The target is a 2OG-Fe(II) oxygenase superfamily protein from Rhodobacterales.

Target sequence: MGKPALHAMDDPLARVNVMEYRRGEALNWHFDRSEFTTTILLQAPEAGGLFEYRRDLRSPEDPNHEGVARLLRGEDPELRRIRLEPGALNIFRGRDTAHRVTPVEGDRPRLVAVFSYFDRPGVRMTPDEQRGFYGRAA

Starting antibody Fv, numbered sequentially along each chain: VH: EVQLVESGGGLVQPGGSLRLSCAASGYGYNILQINWVRQAPGKGLEWVGWIDANLDFITYAADFKRRFTFSLDTSKSTAYLQMNSLRAEDTAVYYCAKVEQNMTTNSYSMDVWGQGTLVTVSS VL: DIQLTQSPSSLSASVGDRVTITCSASQDIKKHLNWYQQKPGKAPKVLIYFADKLQSGVPSRFSGSGSGTDFTLTISSLQPEDFATYYCQQSYDFPWTFGQGTKVEIK

Predicted complex (target, then binder):
Amino acid sequence: MGKPALHAMDDPLARVNVMEYRRGEALNWHFDRSEFTTTILLQAPEAGGLFEYRRDLRSPEDPNHEGVARLLRGEDPELRRIRLEPGALNIFRGRDTAHRVTPVEGDRPRLVAVFSYFDRPGVRMTPDEQRGFYGRAA
Amino acid sequence: EVQLVESGGGLVQPGGSLRLSCAASGYGYNILQINWVRQAPGKGLEWVGWIDANLDFITYAADFKRRFTFSLDTSKSTAYLQMNSLRAEDTAVYYCAKVEQNMTTNSYSMDVWGQGTLVTVSS
Amino acid sequence: DIQLTQSPSSLSASVGDRVTITCSASQDIKKHLNWYQQKPGKAPKVLIYFADKLQSGVPSRFSGSGSGTDFTLTISSLQPEDFATYYCQQSYDFPWTFGQGTKVEIK
Repeated sequence: MGKPALHAMDDPLARVNVMEYRRGEALNWHFDRSEFTTTILLQAPEAGGLFEYRRDLRSPEDPNHEGVARLLRGEDPELRRIRLEPGALNIFRGRDTAHRVTPVEGDRPRLVAVFSYFDRPGVRMTPDEQRGFYGRAA
Repeated sequence: EVQLVESGGGLVQPGGSLRLSCAASGYGYNILQINWVRQAPGKGLEWVGWIDANLDFITYAADFKRRFTFSLDTSKSTAYLQMNSLRAEDTAVYYCAKVEQNMTTNSYSMDVWGQGTLVTVSS
Repeated sequence: DIQLTQSPSSLSASVGDRVTITCSASQDIKKHLNWYQQKPGKAPKVLIYFADKLQSGVPSRFSGSGSGTDFTLTISSLQPEDFATYYCQQSYDFPWTFGQGTKVEIK
């Protein structure tokens, strides 16, 4: 399964990344490093590219490895799936919400702007943190 | 294409320590989800554990959780297995393997393996 | 932990034979079972995932079946390169576990 491309924007207070998903590309189950994440879908694919998520799967006090195992095998009863429309604003607690994007189908890429906000000014990911999360640094 | 190469194996005395490396090669690939599996000479495969940088998730088979530690250096596309308090029964070839997910079935397998590195713990 | 028991532990077969290997799980694992092939001195190679799905690049003479607790790997016409040890492995629950292996030898 191919990995999406990351295109960073230069804004130190509100980190903005444009992610492009081409045919067959997806994003596996993950948690974000930022507490809150906002997305705006810029372009919908022809099919696939669905946002799947499970709210509050973990917390700072409880990593919930048993819950993660259930999610991984598709047995979490609170999993939700959304087909976002262009212009849709989606706000969620990315650090505690497990989420993924299903494979894009067809030739039209999925484009999404991702805004990552931290709970205090001046926080940003280092290049090493970006590579660990996105697969490359911005 | 993704390739994994283990290194760091060798001869060590009981009670010693050794750090194994698992380097991803294949231009642009970063290691995010790795299993460690070992095989004692003439024996079967034994799962050691899983490290997943995306899920902040590390789990070990019970026999290893006190003596073995996984880590990941994503800037070098390298996973590490730190082994401490080694015993003769830890003598094995150690493999790292990439986790592959099929999202249609919500299933997981180990689709790319390294060649393995031999650890010998002589008493 | 989920135990996987393979049968037989070893077998002798000729090129062209149909070979069947079974794997029994100590509890219901649905279809979360994989099959691996390992040749001497080499790393394992995944053949089948999710009980019955053929890994890309694996010859169609390999097939898997089963669900729940009982699983089968079948080689419809054994080839010289198929003499190896075969392992089942469950990915249903942690810790992941392997069967003890089945060695397929030349008769």

All structures, and all verdicts on whether binding rises, falls or holds, are computed rather than measured.

What does heavy N30H/I58Q/T105I, one mutation in each heavy CDR, do to the starting design?

Result: It is predicted to improve binding greatly and becomes the incumbent, the design on which further mutations are made. The mutated sites do not explain why. Heavy position 30 loses contact with target G135, 58 still only grazes target H65, and 105 has no lasting partner before or after. Elsewhere, heavy L55 and F57 reach target V68 and L72 respectively, and heavy E100 hydrogen-bonds to the target M1 backbone. These gains may outweigh the loss of heavy N106's hydrogen bond to target R100 and light K30's salt bridge to target E75, but no single mutation can be credited.

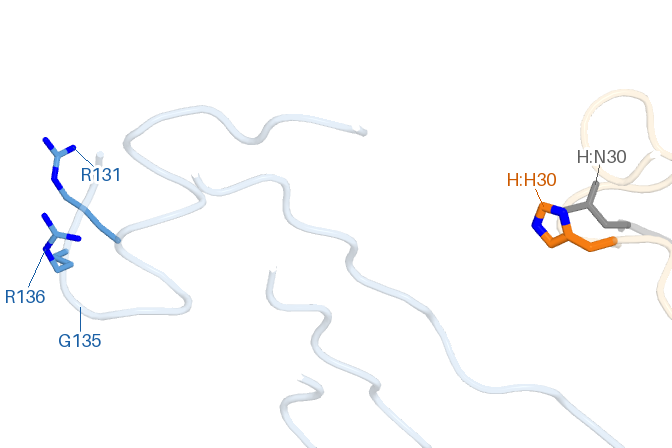
Heavy N30H near target R131, G135 and R136, with the old side chain gray, the new one orange and target residues blue. These views use one predicted model apiece and draw its polar contacts as dashes; the text counts only contacts that most of the models share.

What follows from adding a negative charge to CDR-H3 with heavy N106D?

Result: The mutation is predicted to impair binding, so the incumbent stays. Asparagine hydrogen-bonds to the backbone of target L72 and R73. Aspartate, whose side chain cannot donate such bonds, instead lies against target R73 and G74 and forms a salt bridge with R100. The antibody shifts, and heavy L55 and F57 lose their new hydrophobic contacts. The charge pair apparently does not repay those losses.

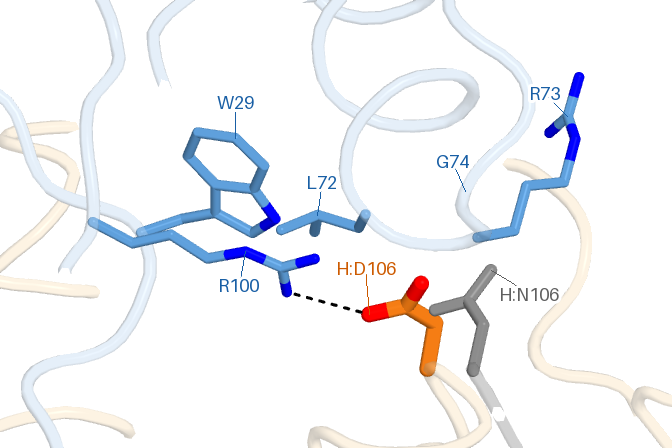
Heavy N106D with target L72, R73, G74 and R100.

How does heavy N102M, a more hydrophobic residue in the same loop, fare?

Result: It is predicted to impair binding and is dropped. Asparagine only brushes target M1, and methionine finds no stable partner. CDR-H1 gains contacts with target R131 and G132, but heavy L55 leaves target V68 and heavy F57 leaves target L72, suggesting an indirect cost.

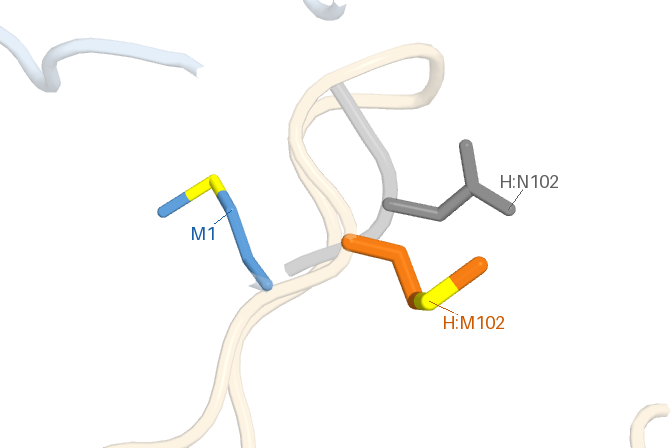
Heavy N102M beside target M1.

What happens when heavy N54I/F57V/Y108F alters CDR-H2 and CDR-H3 together?

Result: This variant is predicted to impair binding severely and is discarded. In the incumbent, heavy N54 meets target H30 and F31, heavy F57 covers the target helix at H65, V68, A69 and L72, and heavy Y108 hydrogen-bonds to the target L72 backbone. The variant cannot be placed reliably, so its contacts are unknown. Losing the ring at 57 or the hydroxyl at 108 could contribute, as could the branching at 54.

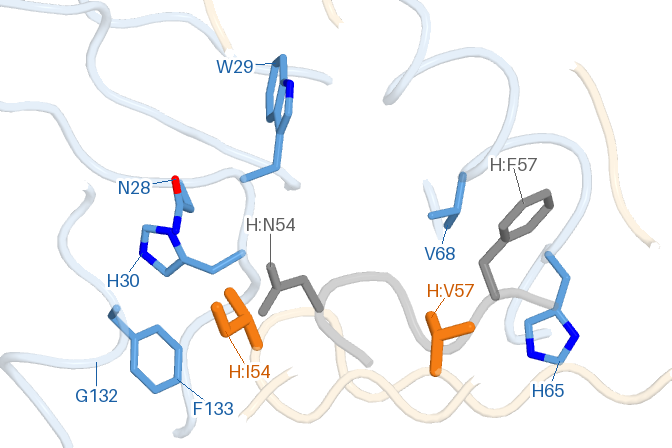
Heavy N54I/F57V with target W29, H30, H65 and V68.

What is the effect of making two CDR3 aromatics aliphatic, with heavy Y108V and light F94I?

Result: The pair is predicted to impair binding sharply, and the incumbent stands. Heavy V108 loses the hydrogen bond to target L72 and scarcely reaches that residue, while light I94 only skims target A69, where phenylalanine rests in the incumbent. The smaller side chains probably fall short of the helix, though their separate costs are unknown.

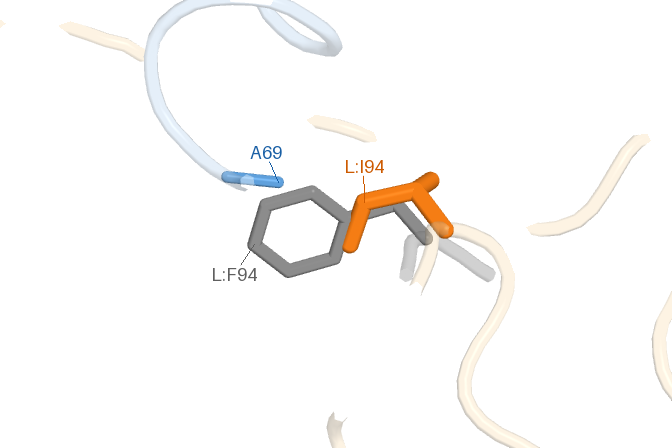
Light F94I beside target A69, with the old binder laid onto the new pose.

What does heavy D52Y do in CDR-H2?

Result: It is predicted to improve binding and is carried forward. Aspartate has no lasting target contact here. Tyrosine hydrogen-bonds to the backbone of target W29 and sits against both W29 and L72. A ring with a polar tip seems well suited to bridging these hydrophobic residues, enough to offset lost contacts with target H65 and M1 elsewhere.

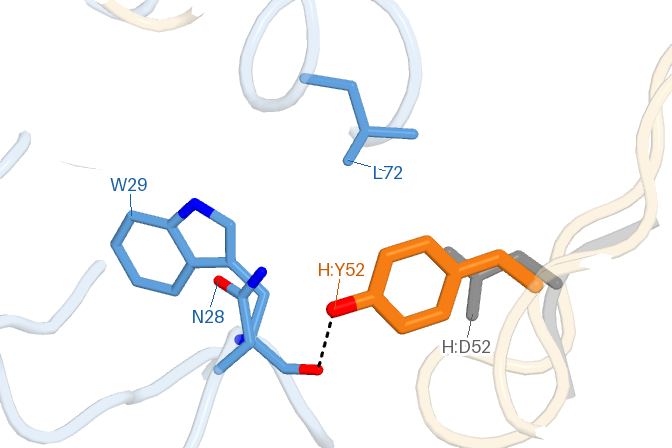
Heavy D52Y with target N28, W29 and L72.

Does it matter if heavy H30N restores the original CDR-H1 residue?

Result: Binding is predicted to stay about the same, and the incumbent keeps histidine. In the current model that histidine touches target K3, G132 and G135, whereas asparagine hydrogen-bonds to the target R131 backbone. The two arrangements may be of similar value, or neither may contribute much.

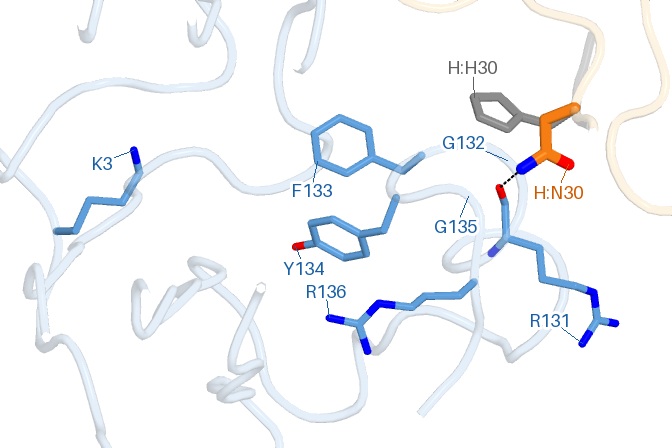
Heavy H30N near target K3, R131, G132 and G135.

What about removing a methyl group from CDR-H2 with heavy A53G?

Result: Predicted binding is essentially unchanged, so alanine stays. Neither residue keeps contact with the target, and any flexibility glycine adds appears to matter little.

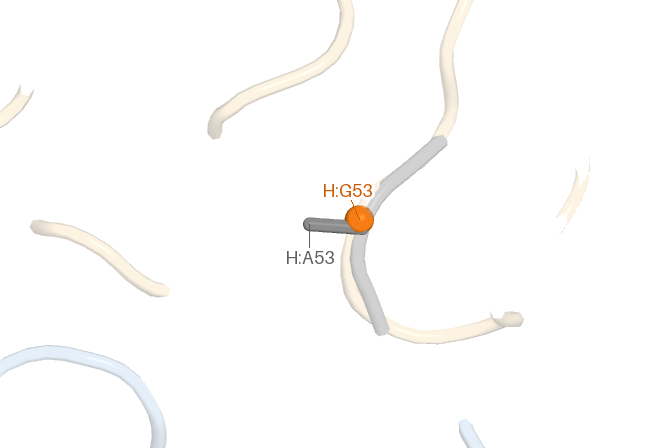
Heavy A53G, with no target residue close enough to draw.

How do heavy N106R and light D93Q, in the two CDR3 loops, affect the complex?

Result: Together they are predicted to impair binding greatly, and neither is kept. Heavy R106 touches target G74 but gives up asparagine's backbone hydrogen bonds and brings positive charge close to target R81 and R100. Neutral light Q93 loses aspartate's salt bridge to target R73. Both mutations make the antibody more positive opposite an arginine-rich surface, a plausible source of the penalty.

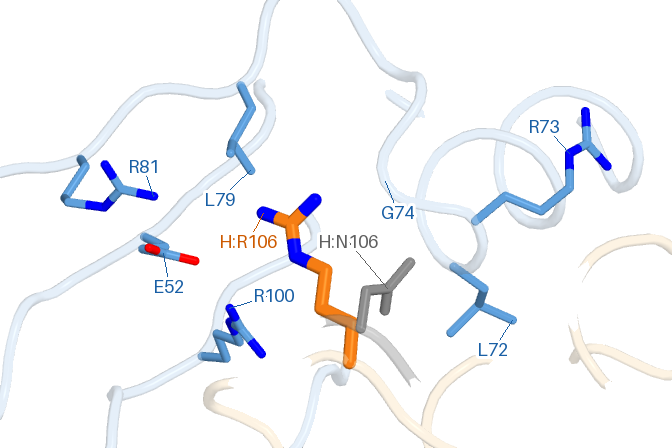
Heavy N106R with target L72, R73, G74, R81 and R100.

What if heavy L55V/F57W shrinks one CDR-H2 side chain and enlarges another?

Result: The combination is predicted to impair binding markedly and is set aside. Leucine spans target W29, H30, F31, V68 and L72, linking a loop to the helix, while valine reaches only target H30. The antibody moves, and heavy W57 lies against target H30, F31, R58 and V68, giving up A69 and L72. Tryptophan may be drifting toward the space leucine vacates, but this variant cannot separate the two effects.

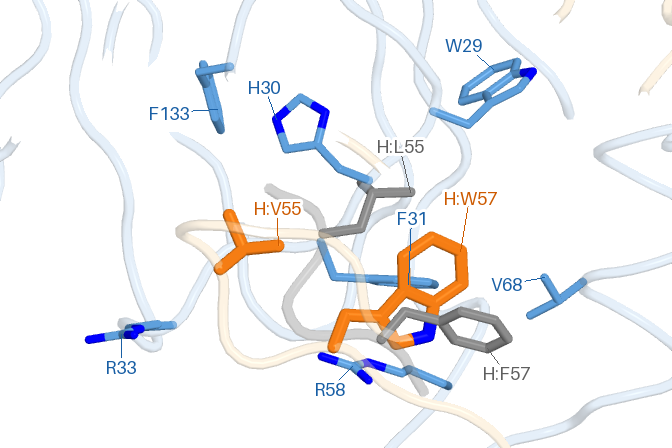
Heavy L55V/F57W with target W29, H30, F31, R58 and V68, the old binder overlaid on the new pose.

How does the same tryptophan behave in heavy N54D/F57W?

Result: This variant is predicted to improve binding and becomes the incumbent. Heavy D54 keeps the contact with target H30 and the main-chain hydrogen bond to F31, though it no longer touches F133. Heavy W57 retains target V68, A69 and L72, and also lies against H65 and hydrogen-bonds to its backbone. The broader ring and its NH donor offer a likely explanation, although aspartate may contribute. The contrast with heavy L55V/F57W suggests that tryptophan fits when leucine remains at 55.

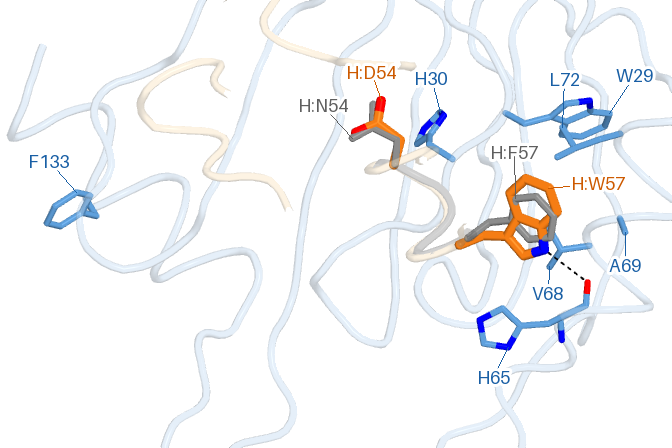
Heavy N54D/F57W with target H30, H65, V68, A69 and L72.

What comes of replacing a CDR-H1 ring through heavy Y29V?

Result: The mutation is predicted to leave binding much as it is, and tyrosine is retained. Tyrosine rests on target L27, while valine has no persistent partner. That contact therefore seems dispensable.

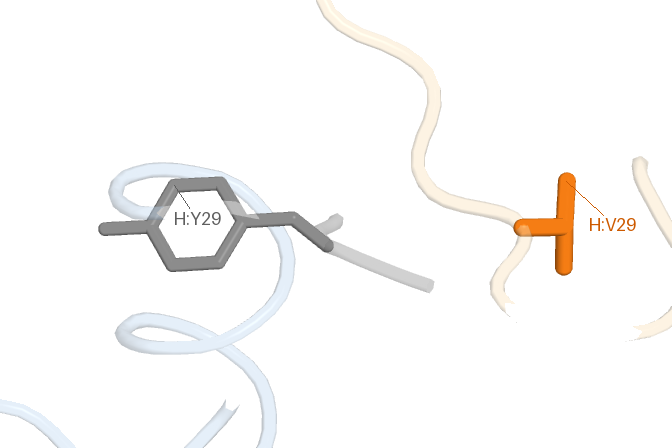
Heavy Y29V, with the old binder laid onto the new pose and no target residue near enough to draw.

What does a larger hydrophobic residue do in CDR-H2, as in heavy L55F?

Result: It is predicted to impair binding severely, so leucine stays. Of leucine's partners on the loop and helix, phenylalanine keeps only target H30. The antibody shifts, heavy D54 loses its main-chain bond to target F31, and heavy Y52 leaves target L72. This lone mutation suggests that the site selects for shape as well as hydrophobicity.

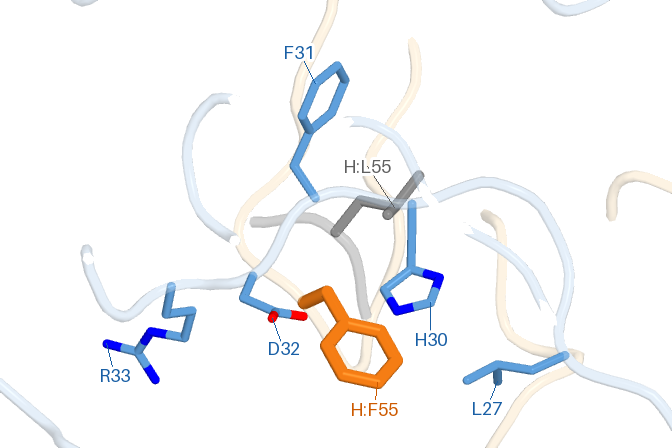
Heavy L55F near target H30, F31 and D32, with the old binder overlaid on the new pose.

How does the incumbent respond to heavy W57H/M103Y with light D93Y?

Result: These mutations are predicted to impair binding greatly and are not adopted. Heavy H57 loses target L72 and the hydrogen bond to H65. In CDR-H3, heavy Y103 gains a hydrogen bond to target N28 but loses methionine's contact with R100, and heavy N106 loses its bonds to the target backbone. Light Y93 forfeits the salt bridge to target R73. Any of these losses could matter.

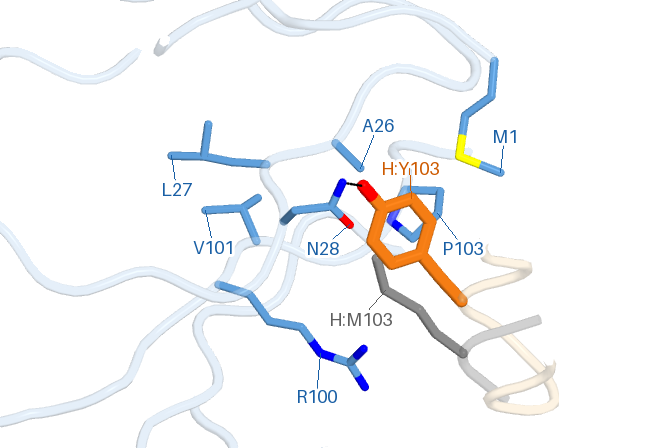
Heavy M103Y with target M1, A26, N28, R100 and P103.

What happens when heavy L55T accompanies light Y92K/F94Y in CDR-L3?

Result: The variant is predicted to impair binding sharply, leaving the incumbent in place. No dependable model of the complex emerges, so only the old contacts offer clues. Small, polar threonine probably cannot replace leucine between the target loop and helix. Lysine also puts positive charge where light Y92 brushes target R73, and light Y94 adds a hydroxyl to the ring that meets target A69.

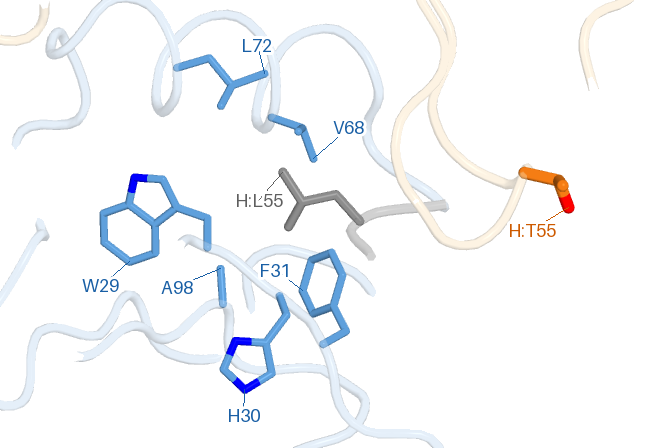
Heavy L55T with target W29, H30, F31, V68 and L72, the variant laid onto the earlier design's pose.

What does heavy Y52L/D54N/W57F do, restoring two original CDR-H2 residues and placing leucine at 52?

Result: It is predicted to impair binding by a wide margin and is rejected. Heavy L52 keeps target L72 but loses W29, including the hydrogen bond. Heavy N54 preserves aspartate's contacts, while heavy F57 loses target A69, L72 and the bond to H65. The antibody shifts and heavy L55 parts from the helix, suggesting that these neighboring side chains hold one another in position.

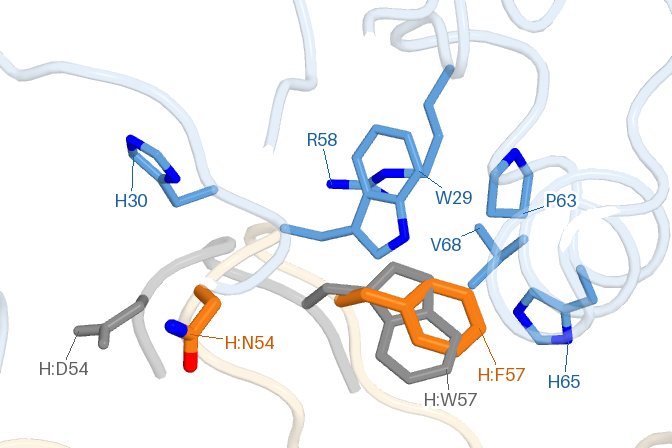
Heavy D54N/W57F with target H30, R58, H65 and V68, the old binder overlaid on the new pose.

The best design overall carries heavy N30H/D52Y/N54D/F57W/I58Q/T105I. It is predicted to bind far better than the starting antibody, and its interface is modelled with confidence.

Final sequence: VH: EVQLVESGGGLVQPGGSLRLSCAASGYGYHILQINWVRQAPGKGLEWVGWIYADLDWQTYAADFKRRFTFSLDTSKSTAYLQMNSLRAEDTAVYYCAKVEQNMTINSYSMDVWGQGTLVTVSS VL: DIQLTQSPSSLSASVGDRVTITCSASQDIKKHLNWYQQKPGKAPKVLIYFADKLQSGVPSRFSGSGSGTDFTLTISSLQPEDFATYYCQQSYDFPWTFGQGTKVEIK

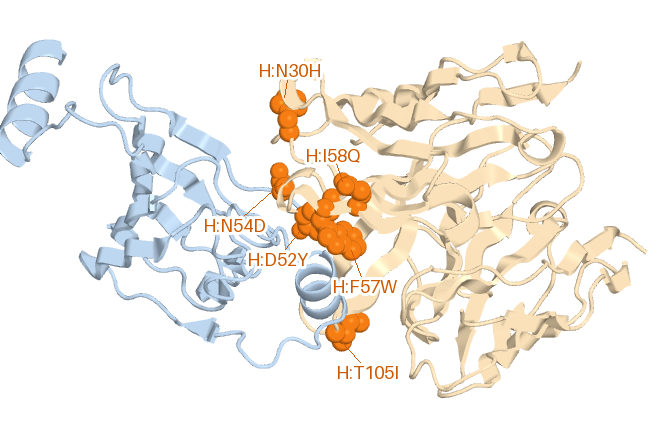
The final complex, with the target pale blue, the binder pale orange and side chains that differ from the start as orange spheres.

The predictions favor a binder whose CDR-H2 joins the target loop at W29 to F31 with the target helix at H65 to L72. They favor tyrosine at heavy 52 and leucine at heavy 55 to span these surfaces, and tryptophan at heavy 57, tested alongside aspartate at 54, to cover the helix and bond to its backbone. Aromatic heavy W50, heavy Y108 and light F94 complete the cover of target A69 and L72, while heavy M103 lies near target N28 and P103. Around this core, the favored designs keep a neutral hydrogen-bond donor at heavy N106, with acidic heavy D56 and light D93 facing target R58 and R73 respectively.

The predictions argue against replacing heavy L55 with a bulkier or shorter residue, shrinking the rings along the helix, placing either charge at heavy 106, or making the binder more positive near the target's arginines, although several of these lessons rest on combined mutations. Methionine at heavy 102 is also disfavored, while heavy 29, 30 and 53 appear to tolerate the substitutions tried.